Q: The target is a STAS/SEC14 domain-containing protein from Cytophagales.

Target sequence: MITEVFSAPYATASYDSETLCITLVWNGSPTKDEYKQPFLAMIAFGRKTRVDSMLSDISQQGIISPDNRKWFEKEMMPQAVEAGLKRAAIVTNGNAFKLYYINLILSAVNKFPIVTKLFNKRPEAYEWLHSFQVAAVKK

Starting nanobody, numbered sequentially along the chain: QVQLQESGGGLVQAGGSLRLSCAASGSTDGIEPMGWYRQAPGKQREFVAISGRELKMYAGSVKGRFTISRDNAKNTVYLQMNSLEPEDTAVYYCNVLLDVKEYWGQGTQVTVSA

Folding the sequences together gives this model.
């Protein structure tokens, strides 16, 4: 079952109850406030519903501000851990400034018990996220 | 509102070295990161190196040969290019990010002769 968690011109988030995964897709350059909104919605959703994995597709996202990057590390990450998030896949187009900032975020996230990996394409990211489900069933 | 001036390009024989500089002027508070791209004739512009306060990144083709560094007091980024090859011939562009806005220099030519 697919549930809409957030929908706006700049981002959509949906939850798949069969995989316990939220997929967040960005479109364009959010304002400083718009950047926060899908994450706040996903945290609220995750307090009521088990969410193990997240895919964030930033391939169509613009560069985000330093304030938003600091907010993500300081405010959003602890809440994601508390809500039980275990894995995150990030899909990107390889722009150098975006890759630089993603690597800063991953360095900060490395302090938390969330397994994170970068991909160029969504199908490969889903395959990686789903591999943890298959391994758990076999054990 | 940010102006970039590259320098240090020129002609050099294969195996030689050059040091590129890029000075940022204007409203430079908060520039992070600074970097270099290059464009050879008939090719797309490609990433070379980027330096921020916390990490540096290099293209695979230049790793081990090129070194990026910064003088934050002067808002200047440098590219030390060693063991130059003819394939490094290109216009080298400095770029920087301030908040969410990208700024680019006009480029400096590097030519490596066999």
């Amino acid at each position: 079952m697919i549930t809409e968690v957030f929908s706006a011109p700049y981002a959509t988030a949906s939850y798949d109850s069969e995989t316990l995964c939220i997929t967040l897709v960005w479109n364009g350059s959010p304002t400083k406030d718009e950047y926060k909104q899908p994450f706040l919605a996903m945290i609220a959703f995750g307090r009521k519903t088990r969410v193990d994995s997240m895919l964030s597709d930033i391939s169509q996202q613009g560069i985000i501000s330093p304030d938003n990057r600091k907010w993500f590390e300081k405010e959003m990450m602890p809440q994601a851990v508390e809500a039980g998030l275990k894995r995150a896949a990030i899909v990107t187009n390889g722009n150098a400034f975006k890759l630089y900032y993603i690597n800063l975020i991953l360095s900060a996230v490395n302090k938390f018990p969330i397994v994170t990996k970068l991909f160029n394409k969504r199908p490969e990211a889903y395959e990686w996220l789903h591999s943890f489900q298959v391994a758990a069933v076999k054990k | 509102q940010v102006q970039l001036q590259e320098s240090g390009g020129g002609l050099v024989q294969a195996g030689g070295s050059l040091r590129l500089s890029c000075a940022a002027s204007g409203s430079t508070d908060g520039i992070e990161p600074m970097g270099w791209y290059r464009q050879a004739p008939g090719k797309q512009r490609e990433f070379v190196a980027i330096s921020g306060r916390e990490l540096k990144m290099y293209a695979g083709s230049v790793k081990g040969r090129f070194t990026i560094s910064r003088d934050n007091a002067k808002n200047t980024v440098y590219l030390q290019m060693n063991s130059l090859e003819p394939e490094d011939t290109a216009v080298y562009y400095c770029n920087v990010l301030l908040d969410v806005k990208e700024y680019w220099g006009q480029g400096t030519q590097v030519t490596v002769s066999a």

A: All structures and binding changes described here are computed predictions, and none has been confirmed by measurement.

Q: The first mutant is Leu97→Phe in the binder's CDR3, where leucine rests against the target's Ile63, Phe97 and Tyr101. What happens?

A: The predicted effect is strongly negative, and the starting design stays. No reliable binding pose emerges, perhaps because a rigid ring cannot fit the space that leucine fills.

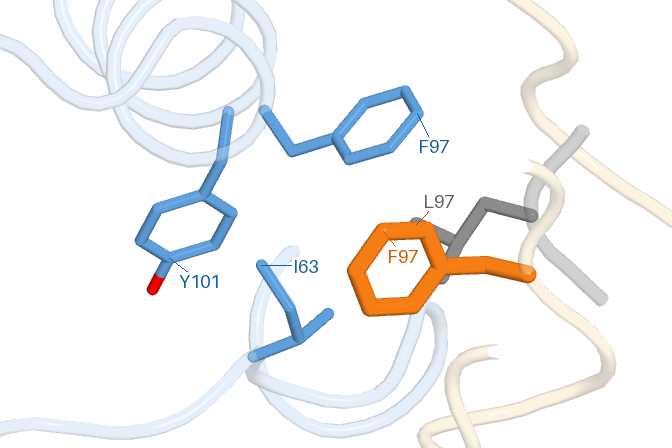
Leu97→Phe near the target's Ile63, Phe97 and Tyr101, with the old side chain gray, the new one orange and target residues blue. These views use one predicted model apiece and draw its polar contacts as dashes; the description keeps to bonds found in a majority of the models.

Q: Binder Pro33, in CDR1, lies against the target's Phe97, Tyr100 and Tyr101. What does Pro33→Ile do?

A: It has a negative predicted effect and is dropped. Isoleucine touches the same rings, but binder Glu32 trades its hydrogen bond to target Tyr100 for one to Tyr101 and loses a backbone bond to Tyr101. Proline's rigidity may help position its neighbor.

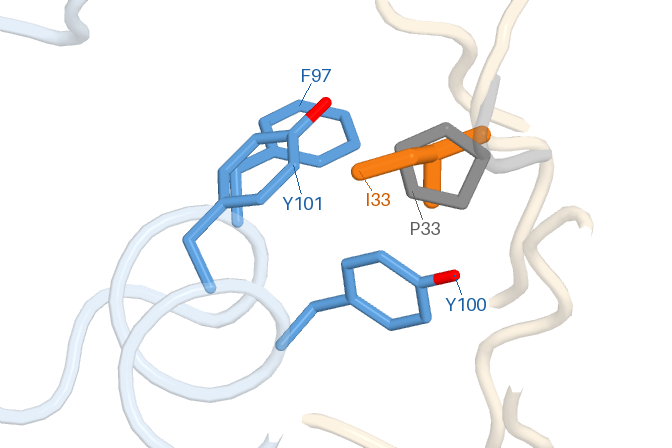
Pro33→Ile with the target's Phe97, Tyr100 and Tyr101.

Q: Two CDR2 substitutions come together, Ile50→Leu and Glu54→Leu. The isoleucine contacts the target's Phe97 and Tyr100, and the glutamate its Leu104. How does the pair fare?

A: The predicted effect is positive, making this the best design so far. Leu50 keeps both contacts and adds target Ala96, while Leu54 still meets Leu104. Binder Glu32 now also leans on target Tyr100, and binder Tyr37 leaves Ala96. Leucine's branching may suit this hydrophobic patch, but this mutant cannot separate the two substitutions.

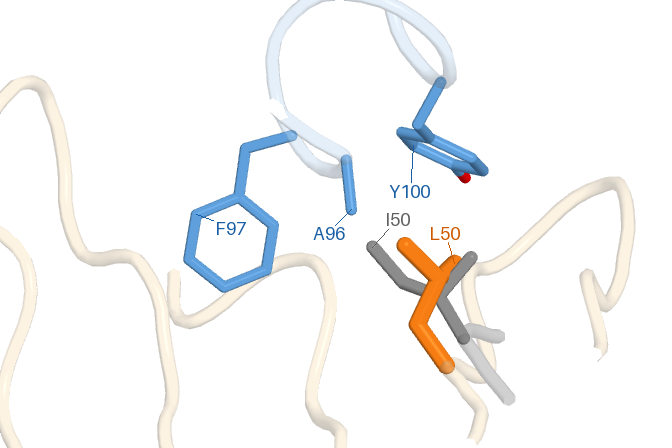
Ile50→Leu with the target's Ala96, Phe97 and Tyr100.

Q: What about Asp99→Ser in CDR3? The aspartate only grazes the target's Ile63, Ser65 and Pro66.

A: Here the predicted effect is negative, so aspartate stays. Serine brushes Ile63 alone. Such faint contacts explain little, though aspartate might support the shape of the binder's loop.

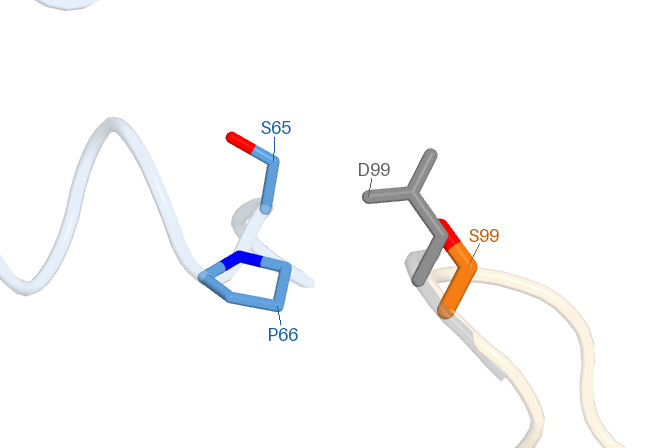
Asp99→Ser with the target's Ser65 and Pro66.

Q: Glu102, also in CDR3, sits against the target's Ile63 and Phe97. What comes of Glu102→Gln?

A: The effect is predicted to be negative, and glutamate is kept. Glutamine touches the same residues, so the contacts do not account for it. Since the two side chains are similar in shape, the lost charge is a plausible cause.

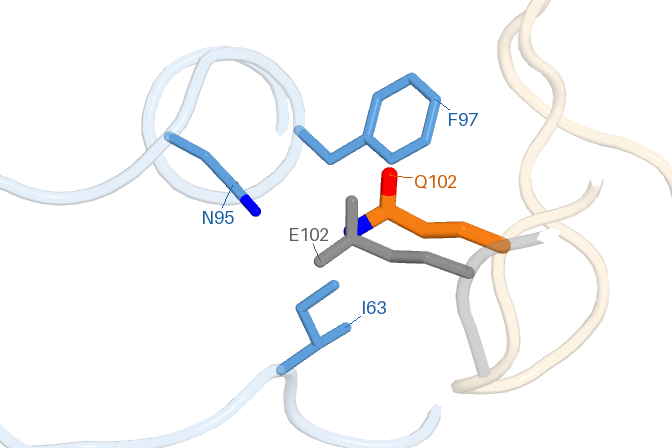
Glu102→Gln with the target's Ile63, Asn95 and Phe97.

Q: Back in CDR2, Leu55 contacts the target's Tyr100 and Asn103. How does Leu55→Tyr turn out?

A: With a positive predicted effect, it becomes the best design so far. Tyrosine lies against the target's Tyr100 and Leu104 and hydrogen-bonds to the backbone of Tyr100. Binder Leu54 also gains a backbone hydrogen bond to that residue. A ring carrying a hydroxyl seems to suit a helix surface offering both hydrophobic and polar partners.

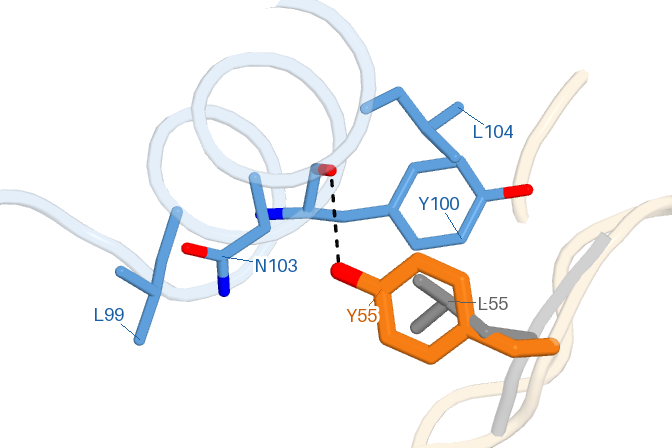
Leu55→Tyr with the target's Leu99, Tyr100, Asn103 and Leu104.

Q: Next are Glu32→Lys in CDR1 and Tyr55→Lys in CDR2. Both original residues touch and hydrogen-bond to target Tyr100, and Tyr55 also meets Leu104. What is the result?

A: A large negative effect is predicted, and neither is kept. Lys32 has no stable contact with the target. Lys55 still touches Tyr100 and Leu104, but hydrogen-bonds to target Ser107 instead. Binder Pro33 also slips off Tyr100. The weakened hold on that tyrosine probably matters, though neither lysine can be blamed individually.

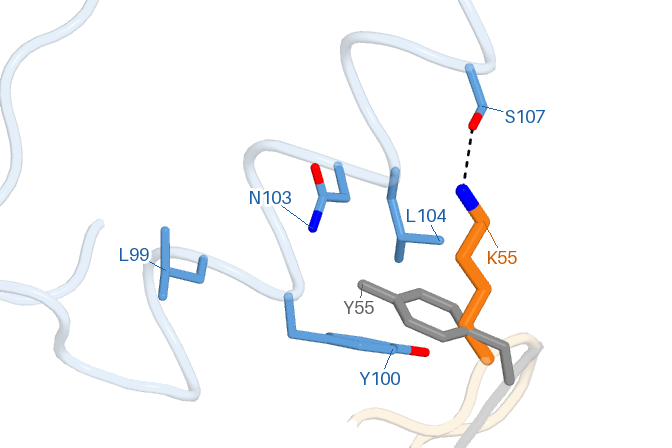
Tyr55→Lys with the target's Leu99, Tyr100, Asn103, Leu104 and Ser107.

Q: Leu54→Glu restores the starting residue. The binder's leucine touches target Leu104 and makes a backbone hydrogen bond to target Tyr100. Which way does it go?

A: The predicted effect is positive, and this is now the best design so far. Glutamate keeps both interactions, so the contacts give no explanation. It may tolerate solvent better while its carbon stem still covers Leu104. This suggests that Leu50 drove the earlier paired gain, although Tyr55 has since changed the surroundings.

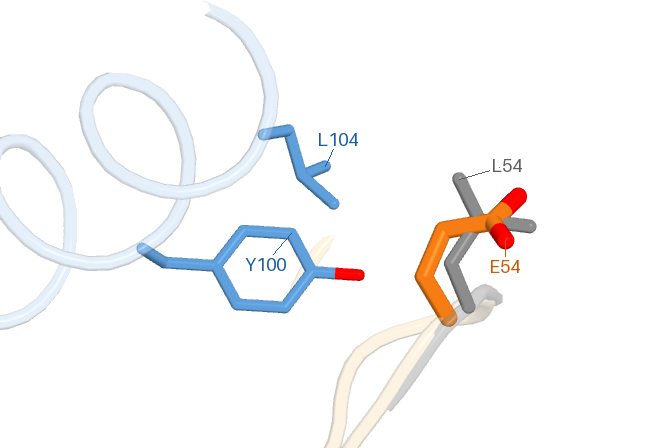
Leu54→Glu with the target's Tyr100 and Leu104.

Q: What if Arg53→Ala in CDR2 is combined with Glu102→Gln? Arg53 has a backbone hydrogen bond to target Tyr100, and Glu102 touches the target's Ile63 and Phe97.

A: The pair's predicted effect is negative, so both are set aside. All those contacts survive. Glu102→Gln was unfavorable by itself and could explain the loss, leaving the effect of alanine unresolved.

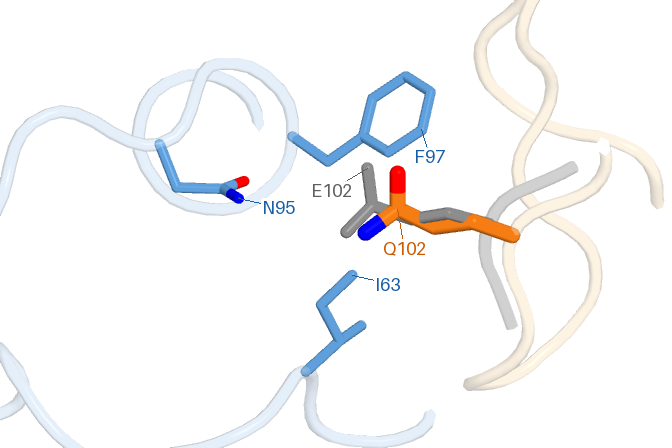
Glu102→Gln with the target's Ile63, Asn95 and Phe97.

Q: And Glu102→Arg, reversing the binder's charge beside the target's Ile63 and Phe97?

A: Its predicted effect is sharply negative, and glutamate remains. The complex has no dependable pose. Taken with the glutamine result, this points to a preference for negative charge here, though arginine's length could also interfere.

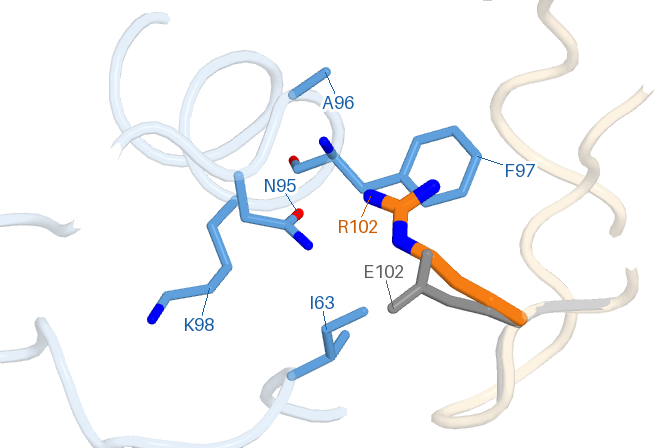
Glu102→Arg laid onto the earlier design's pose, with the target's Ile63, Asn95, Ala96, Phe97 and Lys98.

Q: Binder Arg53 engages target Tyr100 through a backbone hydrogen bond. What follows from Arg53→Pro?

A: The prediction is a negative effect, so arginine stays. Proline touches Tyr100 but loses the bond, possibly because it lacks a backbone NH or bends the loop differently. Binder Glu54 gains a hydrogen bond to Tyr100, while binder Glu32 switches its own to target Tyr101.

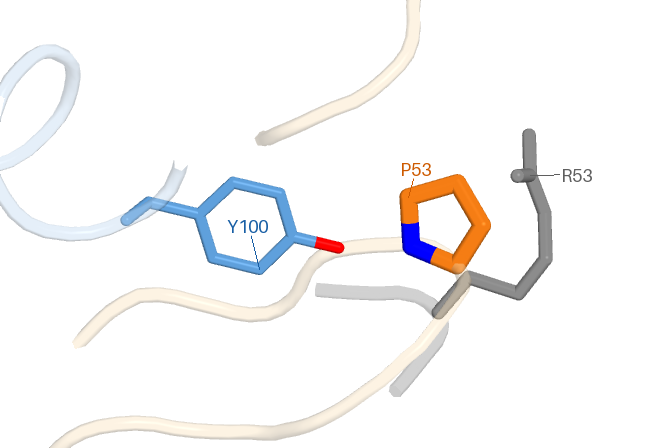
Arg53→Pro with the target's Tyr100.

Q: Now take Leu50→Phe with Met57→Phe, both in CDR2. Leu50 covers the target's Ala96, Phe97 and Tyr100, and Met57 its Leu99 and Tyr100. How do two rings do?

A: Their predicted effect is strongly negative, and they are discarded. No convincing pose is found. The rings may crowd the target helix where more flexible side chains fit, but either substitution could be responsible.

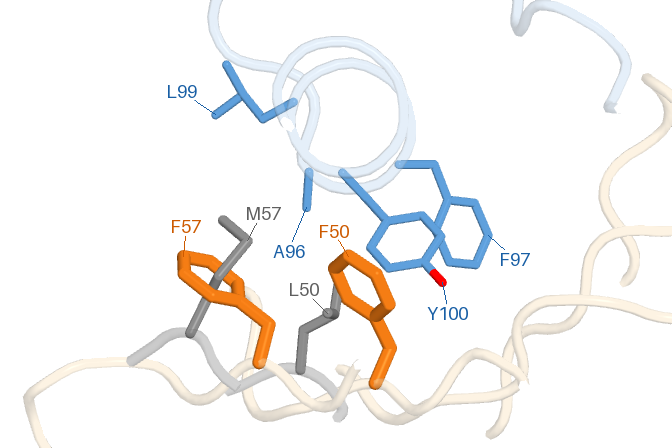
Leu50→Phe and Met57→Phe with the target's Ala96, Phe97, Leu99 and Tyr100.

Q: In CDR3, Val100 sits against the target's loop residues Ile63, Ile64 and Ser65. What does Val100→Phe bring?

A: It brings a large negative predicted effect, so valine is retained. Phenylalanine keeps those contacts and adds target Pro66, while the binder's Glu32 and Leu97 gain contacts with target Tyr101. The added contacts do not explain the loss. The bulkier side chain might strain the fit between the loops.

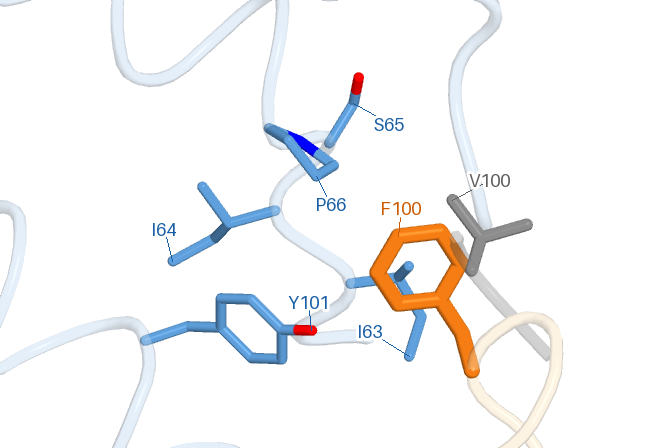
Val100→Phe with the target's Ile63, Ile64, Ser65, Pro66 and Tyr101.

Q: Gly52 in CDR2 makes only glancing contact with target Tyr100. What about Gly52→Ile?

A: The predicted effect is heavily negative, and glycine stays. The mutant cannot be placed on the target with confidence. There may be no room for a side chain, or the loop may need a backbone shape that glycine adopts most easily.

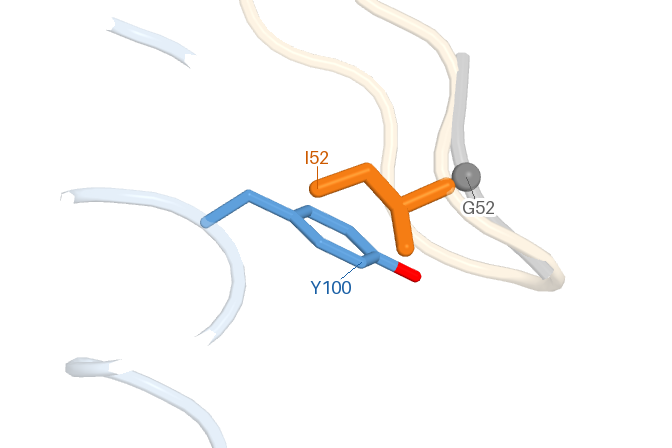
Gly52→Ile laid onto the earlier design's pose, with the target's Tyr100.

Q: Binder Pro33 currently rests on the target's Phe97 and Tyr100. How does Pro33→Trp compare?

A: A strongly negative effect is predicted, so proline remains. No trustworthy pose results. With isoleucine also unfavorable, the site appears to prefer a compact, rigid residue against the target's rings.

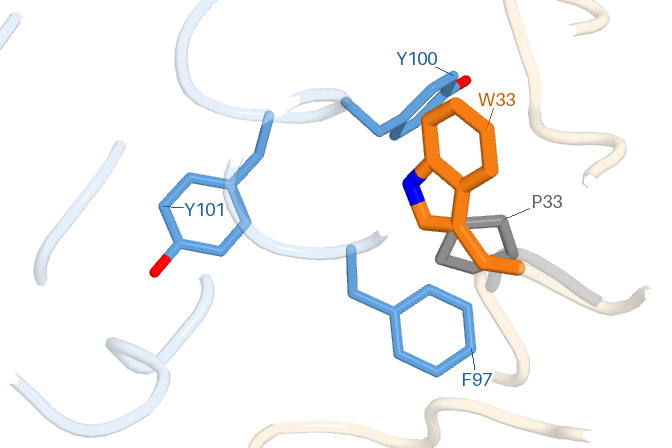
Pro33→Trp laid onto the earlier design's pose, with the target's Phe97, Tyr100 and Tyr101.

Q: Another mutant pairs Gly52→Asn with Glu102→Leu. The binder's glycine skims target Tyr100, and its glutamate contacts the target's Ile63 and Phe97. What happens?

A: Together they have a strongly negative predicted effect, and neither is carried forward. The binding pose is uncertain. Adding a side chain at binder position 52 and removing the charge at 102 both echo earlier losses, but their shares cannot be separated.

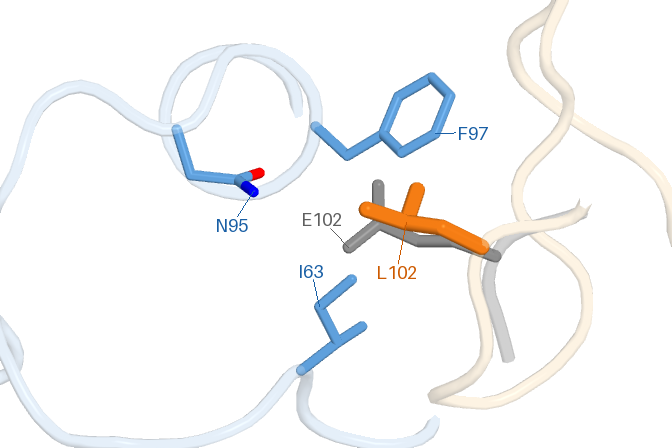
Glu102→Leu laid onto the earlier design's pose, with the target's Ile63, Asn95 and Phe97.

Q: What does Arg53→Lys do in CDR2, where arginine has its backbone hydrogen bond to target Tyr100?

A: The predicted effect is about neutral, and the best design so far keeps arginine. Lysine preserves the bond along with the positive charge. That fits a position where the backbone interaction matters more than the exact tip of the side chain.

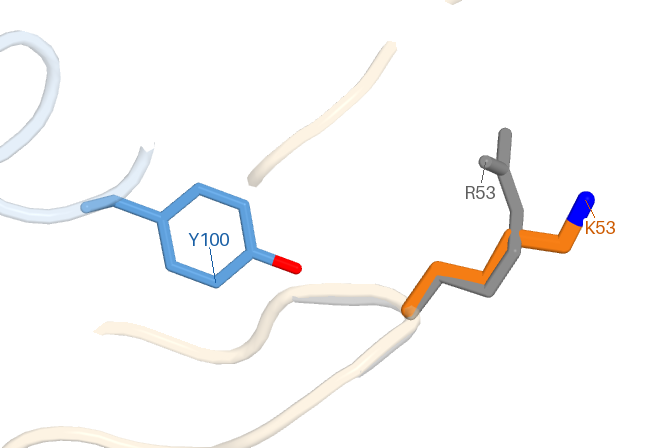
Arg53→Lys with the target's Tyr100.

Q: Binder Leu97 now contacts the target's Ile63 and Phe97. What is the outcome of Leu97→Arg?

A: The effect is predicted to be strongly negative, so leucine stays. No credible pose is obtained. A long, charged side chain is probably costly between hydrophobic residues, and the phenylalanine result suggests that size and shape matter too.

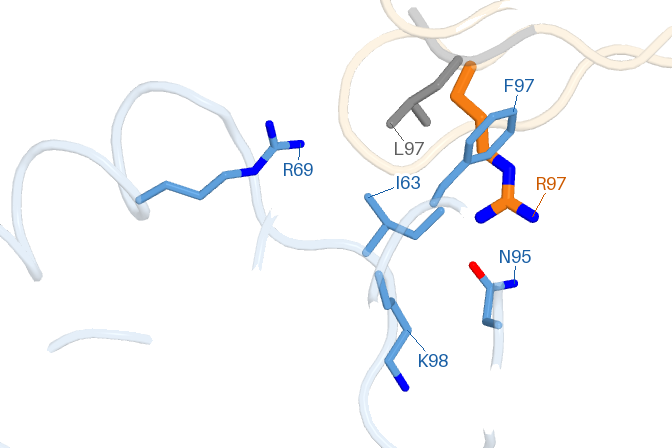
Leu97→Arg laid onto the earlier design's pose, with the target's Ile63, Arg69, Asn95, Phe97 and Lys98.

Q: Which design is best overall?

A: It is the one carrying Ile50→Leu and Leu55→Tyr, with Glu54 restored. Its predicted binding is far better than the starting design's, and its interface is modelled with confidence. In that model, binder Tyr55 also hydrogen-bonds to target Asn103.

Final sequence: QVQLQESGGGLVQAGGSLRLSCAASGSTDGIEPMGWYRQAPGKQREFVALSGREYKMYAGSVKGRFTISRDNAKNTVYLQMNSLEPEDTAVYYCNVLLDVKEYWGQGTQVTVSA

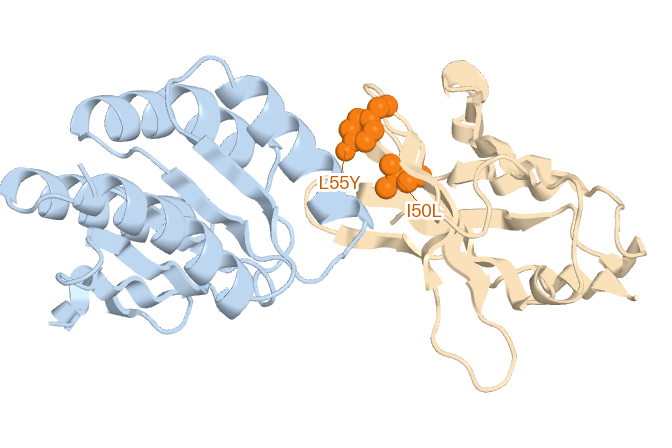
The whole final complex, with the target pale blue, the binder pale orange and the side chains that differ from the start as orange spheres.

Q: What does this target want from a binder?

A: The predictions favor a close fit around the target's Phe97 and Tyr100, extending along the helix from Ala96 to Leu104 and onto the loop from Ile63 to Ser65. On the binder, compact Pro33 and medium-sized hydrophobic Leu50, Met57 and Leu97 cover this surface, with small Val100 against the loop. Framework Phe47 and CDR3 Asn95 add contacts but were not varied.

Target Tyr100 is also the main hydrogen-bond partner, engaging the binder's Glu32, Tyr55 and backbone at 53 and 54. The predictions favor tyrosine at binder position 55, glycine at 52, either arginine or lysine at 53, and acidic residues at 54, 99 and 102.

They disfavor large rings at binder positions 33, 97 and 100, phenylalanines at 50 and 57 together, and lysines at 32 and 55 together. They also argue against isoleucine at 33 or 52, proline at 53, arginine at 97, and removing or reversing the charge at 102.